Interviewer: A tyrosine in a glycine-rich loop marks this site on RlpA, an endolytic peptidoglycan transglycosylase from Hyphomicrobiales.

The target is: MTQITHRAPAATLLLLALGLAACGSGPRQCGKASWYELTSRTASGEYANPEAMTAAHRSLPFGTKVEVQNLRNGRTAVVRINDRGPYGGGRVIDVTRAAADRLGFRRDGIAPVRIRALSGGELRGGSC

The starting antibody Fv is: VH: QITLKESGPTLVKPTQTLTLTCTFSGFSLSTYKVAVSWIRQPPGKALEWLASIYWNNDKDYNPSLKSRLTVTKDTSKNQVVLTMTNMDPVDTATYYCARISKQPLGYWGQGTLVTVSS VL: DIQMTQSPSSLSTSVGDRVTITCRASQDIDKDLAWYQQKPGKAPKLLIYDADKLQSGVASRFSGSGSGTDFTFTISSLQPEDVATYFCQQGEDDPMTFGQGTKLEIK

Predicted structure:
């Protein structure tokens, strides 16, 4: 009977498990964040709300949840993408006023950030 | 209706400092997401970005030229000013100002040719 | 700096023809790619941004596609007024950089 083939399963299962664990995380993107307090219609069609935890990103699907980390102070916030942009100068995300307050950069106006998509959206371009 | 217009000298001697003014209308540089950029184009050559100034007074400079460039704004006059020191004949170009907002470089001035020559 | 390599450098073709211009970035720029038209003695005019979004007021015969490093600009049916030089531009990283341009002419 096939007694000698029994040894491969353990190593194979560990490799498959590690492979499955690697799925579901997108790459991170680093750059500058700024903030806004407009109430106008966003690119998604919903109206911007400065008190909501939302953000603009150039390419992530609307509705994507994104973790933003302020690299200057280590604070984090989760925002939902509902708008497009920003453009210029290594900028990767624009957040609402409420998100900027939670991240601790409202007074500074900008902050170096690292972002990560939480809902399976794909980040391309820059790296940390 | 959005417009931008560059003004300043058209002839500059080597080593002199160039000062160019971008006067714009139809928008404010205090408006969120708005920036004004300076871009130049030597005759027959590619565009080269010089500097940008943002609504929140953040500024970005081309690293290869940063020691020679200063950009400032006067939001009450709807003006952005570029200063470029130590001009050289290789700096002869058409200089443009352009607006960034919901699009990259969506509106441009007509440009002004600056000739650097003895 | 991110280098933008554009091809061809010049192109001569007939009214009504499909025109294709390519742009390659030296590194991944996601969709941070814009296309401009420049006529002699004039400022550049934005046609396409975010690789594939048509600027307001721009004719629908212009289109763009691509992501990452390889991008394509297309004129579906060339018109006489499309004689110009066309540039790509990346905005992913500073300094923003431009392709050398493609001079488009009509035979």

Designer: The structures and binding effects here, however plausible, are computed rather than measured. Numbering is sequential along each chain.

Interviewer: Does heavy-chain Y54G + light-chain E92T gain or lose affinity against the starting baseline?

Designer: It loses a great deal of predicted affinity. Heavy-chain Tyr54 lies against target Arg91 and hydrogen-bonds to it and the Gly89 backbone, while light-chain Glu92 pairs with target Arg58. Ring and charge go together, and the variant has no reliable pose to show which matters.

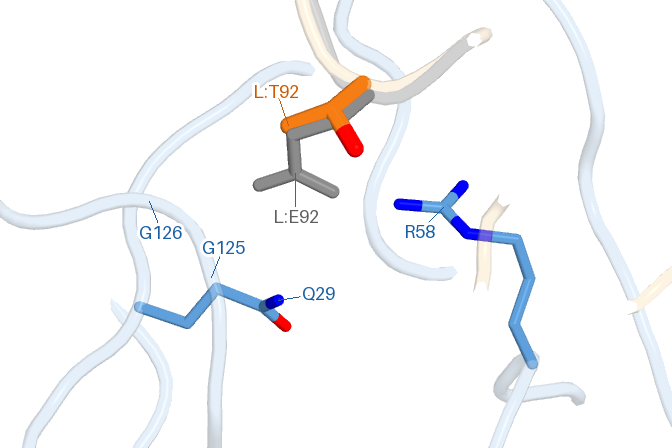
Light-chain E92T overlaid on the baseline pose near target Arg58 and Gly126, with the old side chain gray, the new orange and target residues blue. Dashes in these pictures mark polar contacts in a single prediction; the description keeps to bonds found in a majority of the models.

Interviewer: What should heavy-chain D58N + S101H + light-chain D28E do to binding?

Designer: I expect it to weaken. Heavy-chain Asp58 forms salt bridges with target Lys32 and Arg91, which neutral asparagine cannot. The other two positions only graze the target, so I suspect the lost charge, though the variant's placement is uncertain.

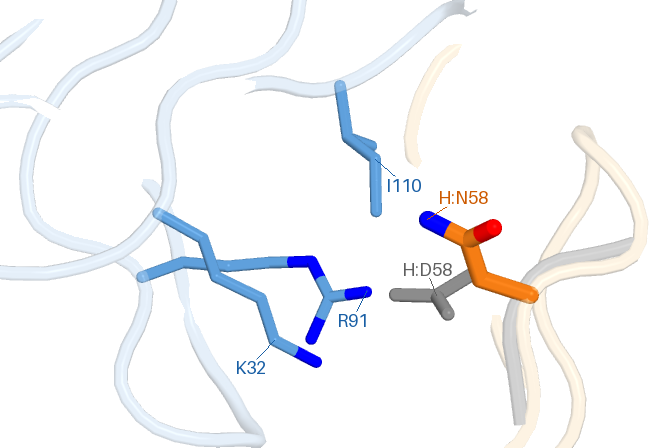
Heavy-chain D58N overlaid near target Lys32, Arg91 and Ile110.

Interviewer: Is binding enhanced by heavy-chain Y32M + Y54N + light-chain D94F?

Designer: No, predicted binding is greatly diminished. Heavy-chain Tyr32 nestles against target Trp35, Tyr36 and Leu38, and light-chain Asp94 against target Gly89. Removing two aromatic contacts from the heavy chain may be the cost, but no dependable structure emerges.

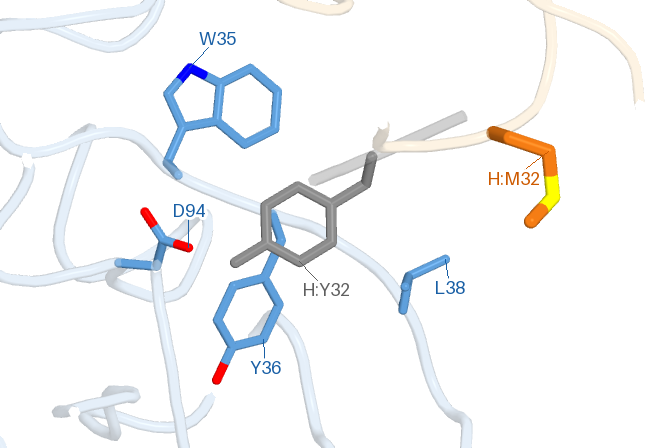
Heavy-chain Y32M overlaid near target Trp35, Tyr36, Leu38 and Asp94.

Interviewer: Does heavy-chain Y32F + Y54E + D60Q make it stickier?

Designer: No, it is modelled as far less sticky, with no settled pose. Position 32 keeps a ring, but 54 loses one, and glutamine cannot reproduce heavy-chain Asp60's salt bridges to target Lys32 and Arg91.

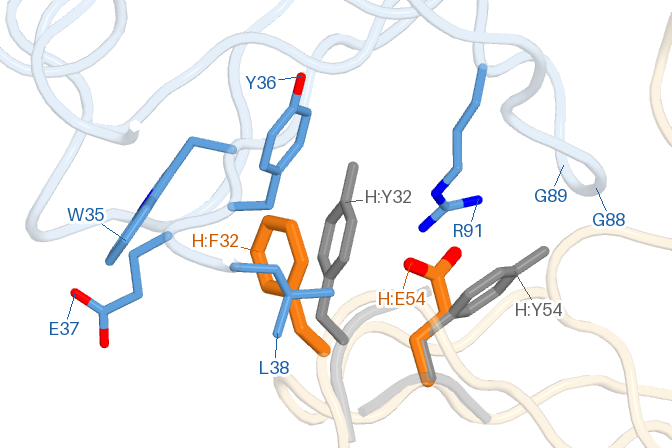
Heavy-chain Y32F + Y54E overlaid near target Trp35, Tyr36 and Arg91.

Interviewer: Is heavy-chain D58N + light-chain D94W an improvement?

Designer: No, a predicted step backward. The same heavy-chain acid at 58 is neutralized again, and a bulky indole replaces the aspartate beside target Gly89. Either could hurt, and the geometry is too uncertain to choose.

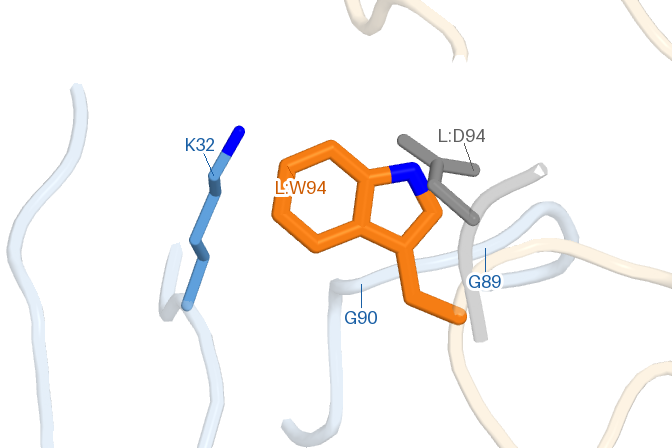
Light-chain D94W near target Lys32, Gly89 and Gly90.

Interviewer: Does heavy-chain Y32F + light-chain K31I + E92I gain or lose affinity?

Designer: It makes a large predicted gain and becomes the baseline. Heavy-chain Phe32 gives up a hydrogen bond to target Asp94 but contacts the whole stretch from Trp35 to Leu38. Light-chain Ile31 meets target Ser59, where lysine had no lasting contact. Light-chain Ile92 trades the salt bridge with target Arg58 for packing against Gly125 and Gly126 and a backbone hydrogen bond with Gly90. Nonpolar surfaces may fit these spots better, though no edit can take sole credit.

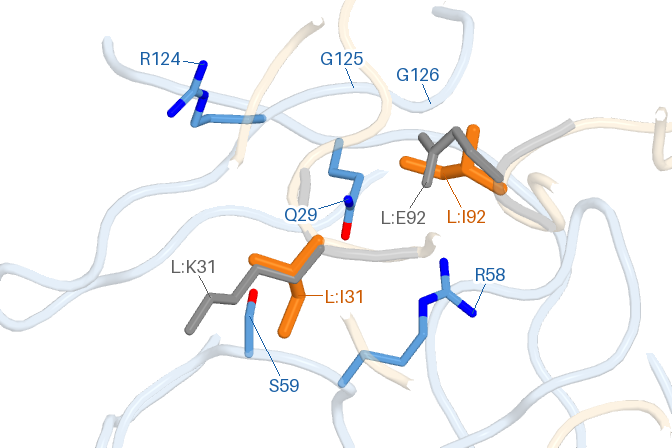
Light-chain E92I + K31I near target Arg58, Ser59, Gly125 and Gly126.

Interviewer: What would you expect from heavy-chain F32Y + Y54T + light-chain D32Y?

Designer: Weaker binding is the prediction. Heavy-chain Thr54 loses the ring's hold on target Gly88 and Arg91, and the restored heavy-chain Tyr32 covers only target Tyr36 and Leu38. Light-chain Tyr32 still touches target Arg58, but without a salt bridge.

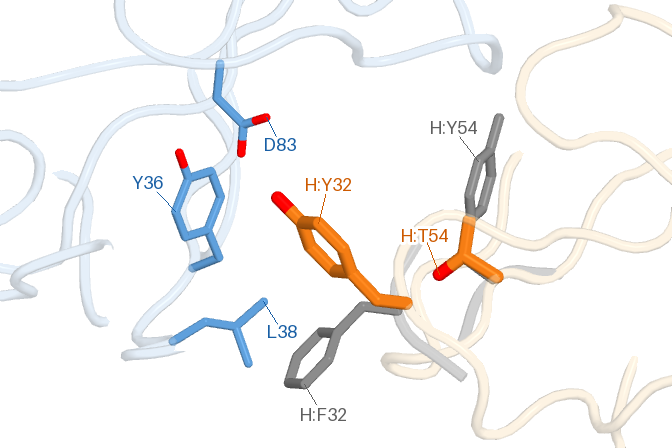
Heavy-chain F32Y + Y54T near target Tyr36, Leu38 and Asp83, with the baseline overlaid on the new pose.

Interviewer: Does heavy-chain F32Y + K33D + D58A enhance binding?

Designer: No, computed binding is sharply diminished. Heavy-chain Lys33 pairs with target Asp83, whereas aspartate there pairs with target Arg91, the partner that heavy-chain Ala58 loses. The pose shifts, and heavy-chain Tyr54 leaves that arginine too. Reversing a charge that faces an acid plausibly contributes.

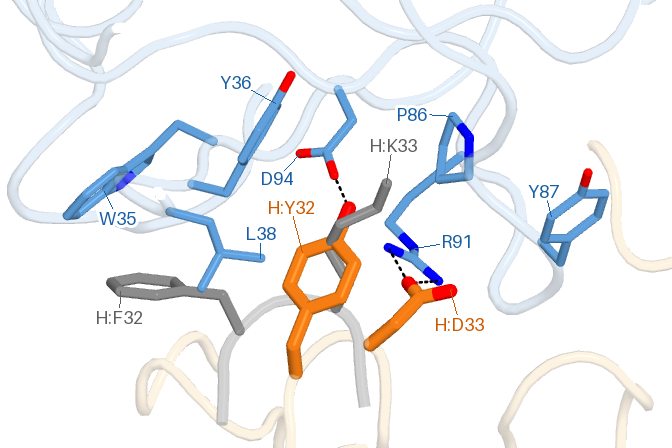
Heavy-chain F32Y + K33D near target Tyr36, Arg91 and Asp94.

Interviewer: Is heavy-chain K102G + light-chain D32A any stickier?

Designer: Yes, it is predicted to be stickier, and both edits join the baseline. Light-chain Ala32 still rests against target Arg58, while light-chain Asp50 takes over the salt bridge, so one acid may suffice there. Heavy-chain position 102 only brushes target Tyr87 before and after, leaving its role unexplained.

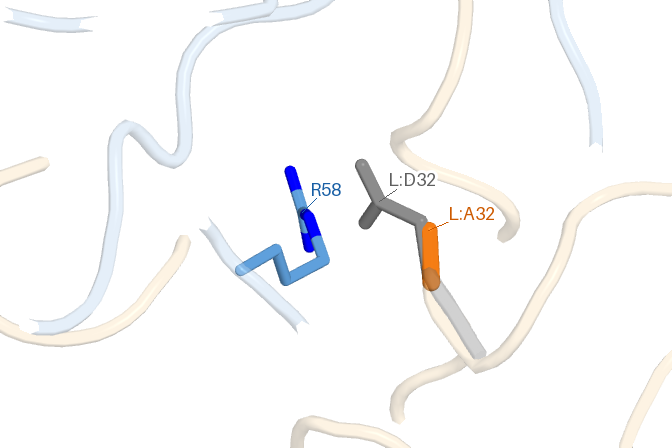
Light-chain D32A beside target Arg58.

Interviewer: Would heavy-chain K33R + light-chain D94N improve on that?

Designer: Yes, a predicted improvement, and both carry forward. Heavy-chain Arg33 bridges to target Asp94 as well as Asp83 and hydrogen-bonds to the Arg84 backbone, probably because its broad guanidinium can serve several partners. Light-chain Asn94, whose amide can donate a hydrogen bond, gains one with the target's Gly89 backbone.

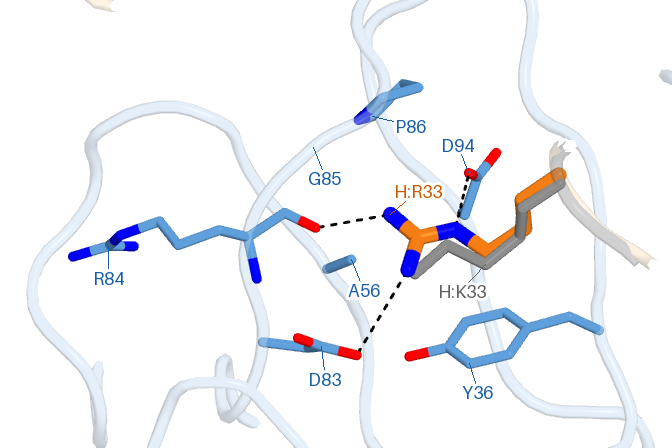
Heavy-chain K33R near target Tyr36, Asp83, Arg84 and Asp94.

Interviewer: Is affinity gained or lost with heavy-chain G102T + light-chain D28E + D50L?

Designer: Lost, by prediction. Light-chain Leu50 touches target Arg58 and Tyr87 but forfeits its salt bridge, and light-chain Glu28 loses the one to target Arg124 despite keeping its charge. Heavy-chain Thr102 remains peripheral, so the missing ion pairs are the likelier cause.

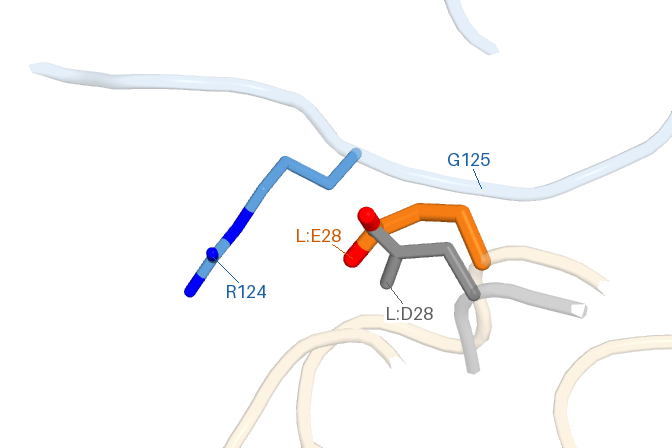
Light-chain D28E near target Arg124 and Gly125.

Interviewer: How might light-chain D50Q + G91K affect binding strength?

Designer: It is expected to fall steeply. Both positions hold target Arg58, light-chain Asp50 by charge and Gly91 through its backbone. Removing the acid while adding a long cation could crowd and repel that arginine, though no trustworthy pose confirms this.

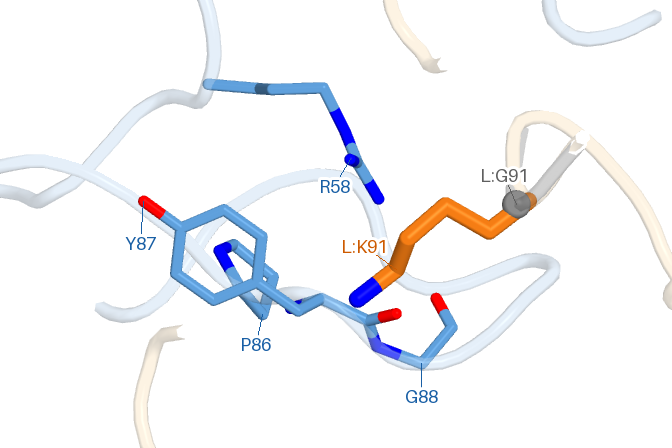
Light-chain G91K overlaid near target Arg58, Pro86 and Tyr87.

Interviewer: Is binding enhanced with heavy-chain Y54K + light-chain I92R?

Designer: No, it is much diminished in the prediction. Lysine replaces the ring against target Arg91, and arginine replaces the isoleucine against target Gly125. Extra positive charge probably suits this arginine-rich surface poorly, but the variant cannot be placed reliably.

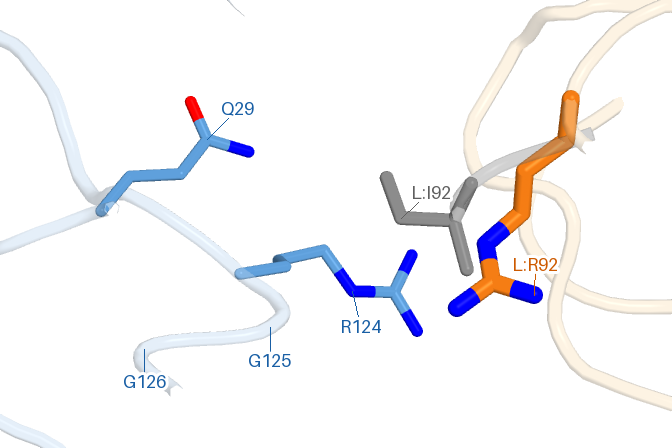
Light-chain I92R near target Gln29, Arg124, Gly125 and Gly126.

Interviewer: Does heavy-chain P104Y + light-chain D30T make the antibody stickier?

Designer: No, far less sticky, as modelled. Heavy-chain Pro104 sits against target Tyr87, that loop tyrosine, while light-chain Asp30 hydrogen-bonds to target Ser59 and touches Arg124. Either fit may be disrupted; the new arrangement is unresolved.

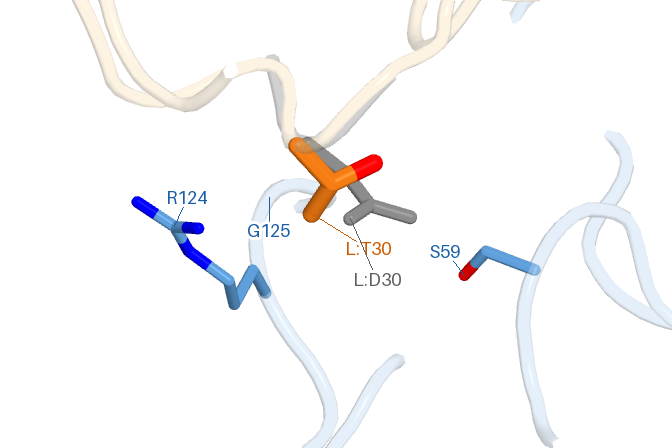
Light-chain D30T overlaid near target Ser59, Arg124 and Gly125.

Interviewer: Which design comes out best overall?

Designer: The baseline from round ten, predicted to bind far better than the start, with a confidently modelled interface. It carries heavy-chain Y32F + K33R + K102G and light-chain K31I + D32A + E92I + D94N.

Its sequence is: VH: QITLKESGPTLVKPTQTLTLTCTFSGFSLSTFRVAVSWIRQPPGKALEWLASIYWNNDKDYNPSLKSRLTVTKDTSKNQVVLTMTNMDPVDTATYYCARISGQPLGYWGQGTLVTVSS VL: DIQMTQSPSSLSTSVGDRVTITCRASQDIDIALAWYQQKPGKAPKLLIYDADKLQSGVASRFSGSGSGTDFTFTISSLQPEDVATYFCQQGIDNPMTFGQGTKLEIK

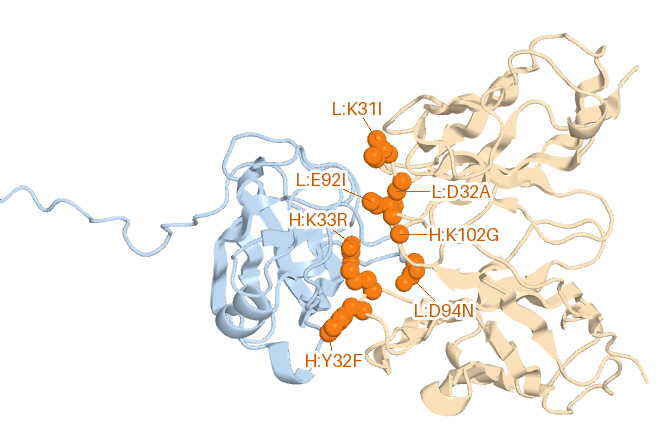
The final complex, with the target pale blue, the binder pale orange and side chains that differ from the start as orange spheres.

Interviewer: What does this target want from a binder?

Designer: Every round combines edits, so individual preferences are inferences. In the heavy chain, the predictions favor phenylalanine at 32 against target Trp35 to Leu38, and arginine at 33 between target Asp83 and Asp94. They also favor keeping heavy-chain Tyr54 on target Arg91, heavy-chain Asp58 and Asp60 facing target Lys32 and Arg91, and heavy-chain Pro104 on target Tyr87.

In the light chain, they favor isoleucines at 31 and 92, asparagine at 94, and small residues at 32 and 91, with aspartate at 50 holding target Arg58. Aspartates at 28 and 30 remain beside target Arg124. They disfavor combinations that remove the heavy-chain Tyr54 ring, neutralize the retained acids, or add positive charge near the target's arginines.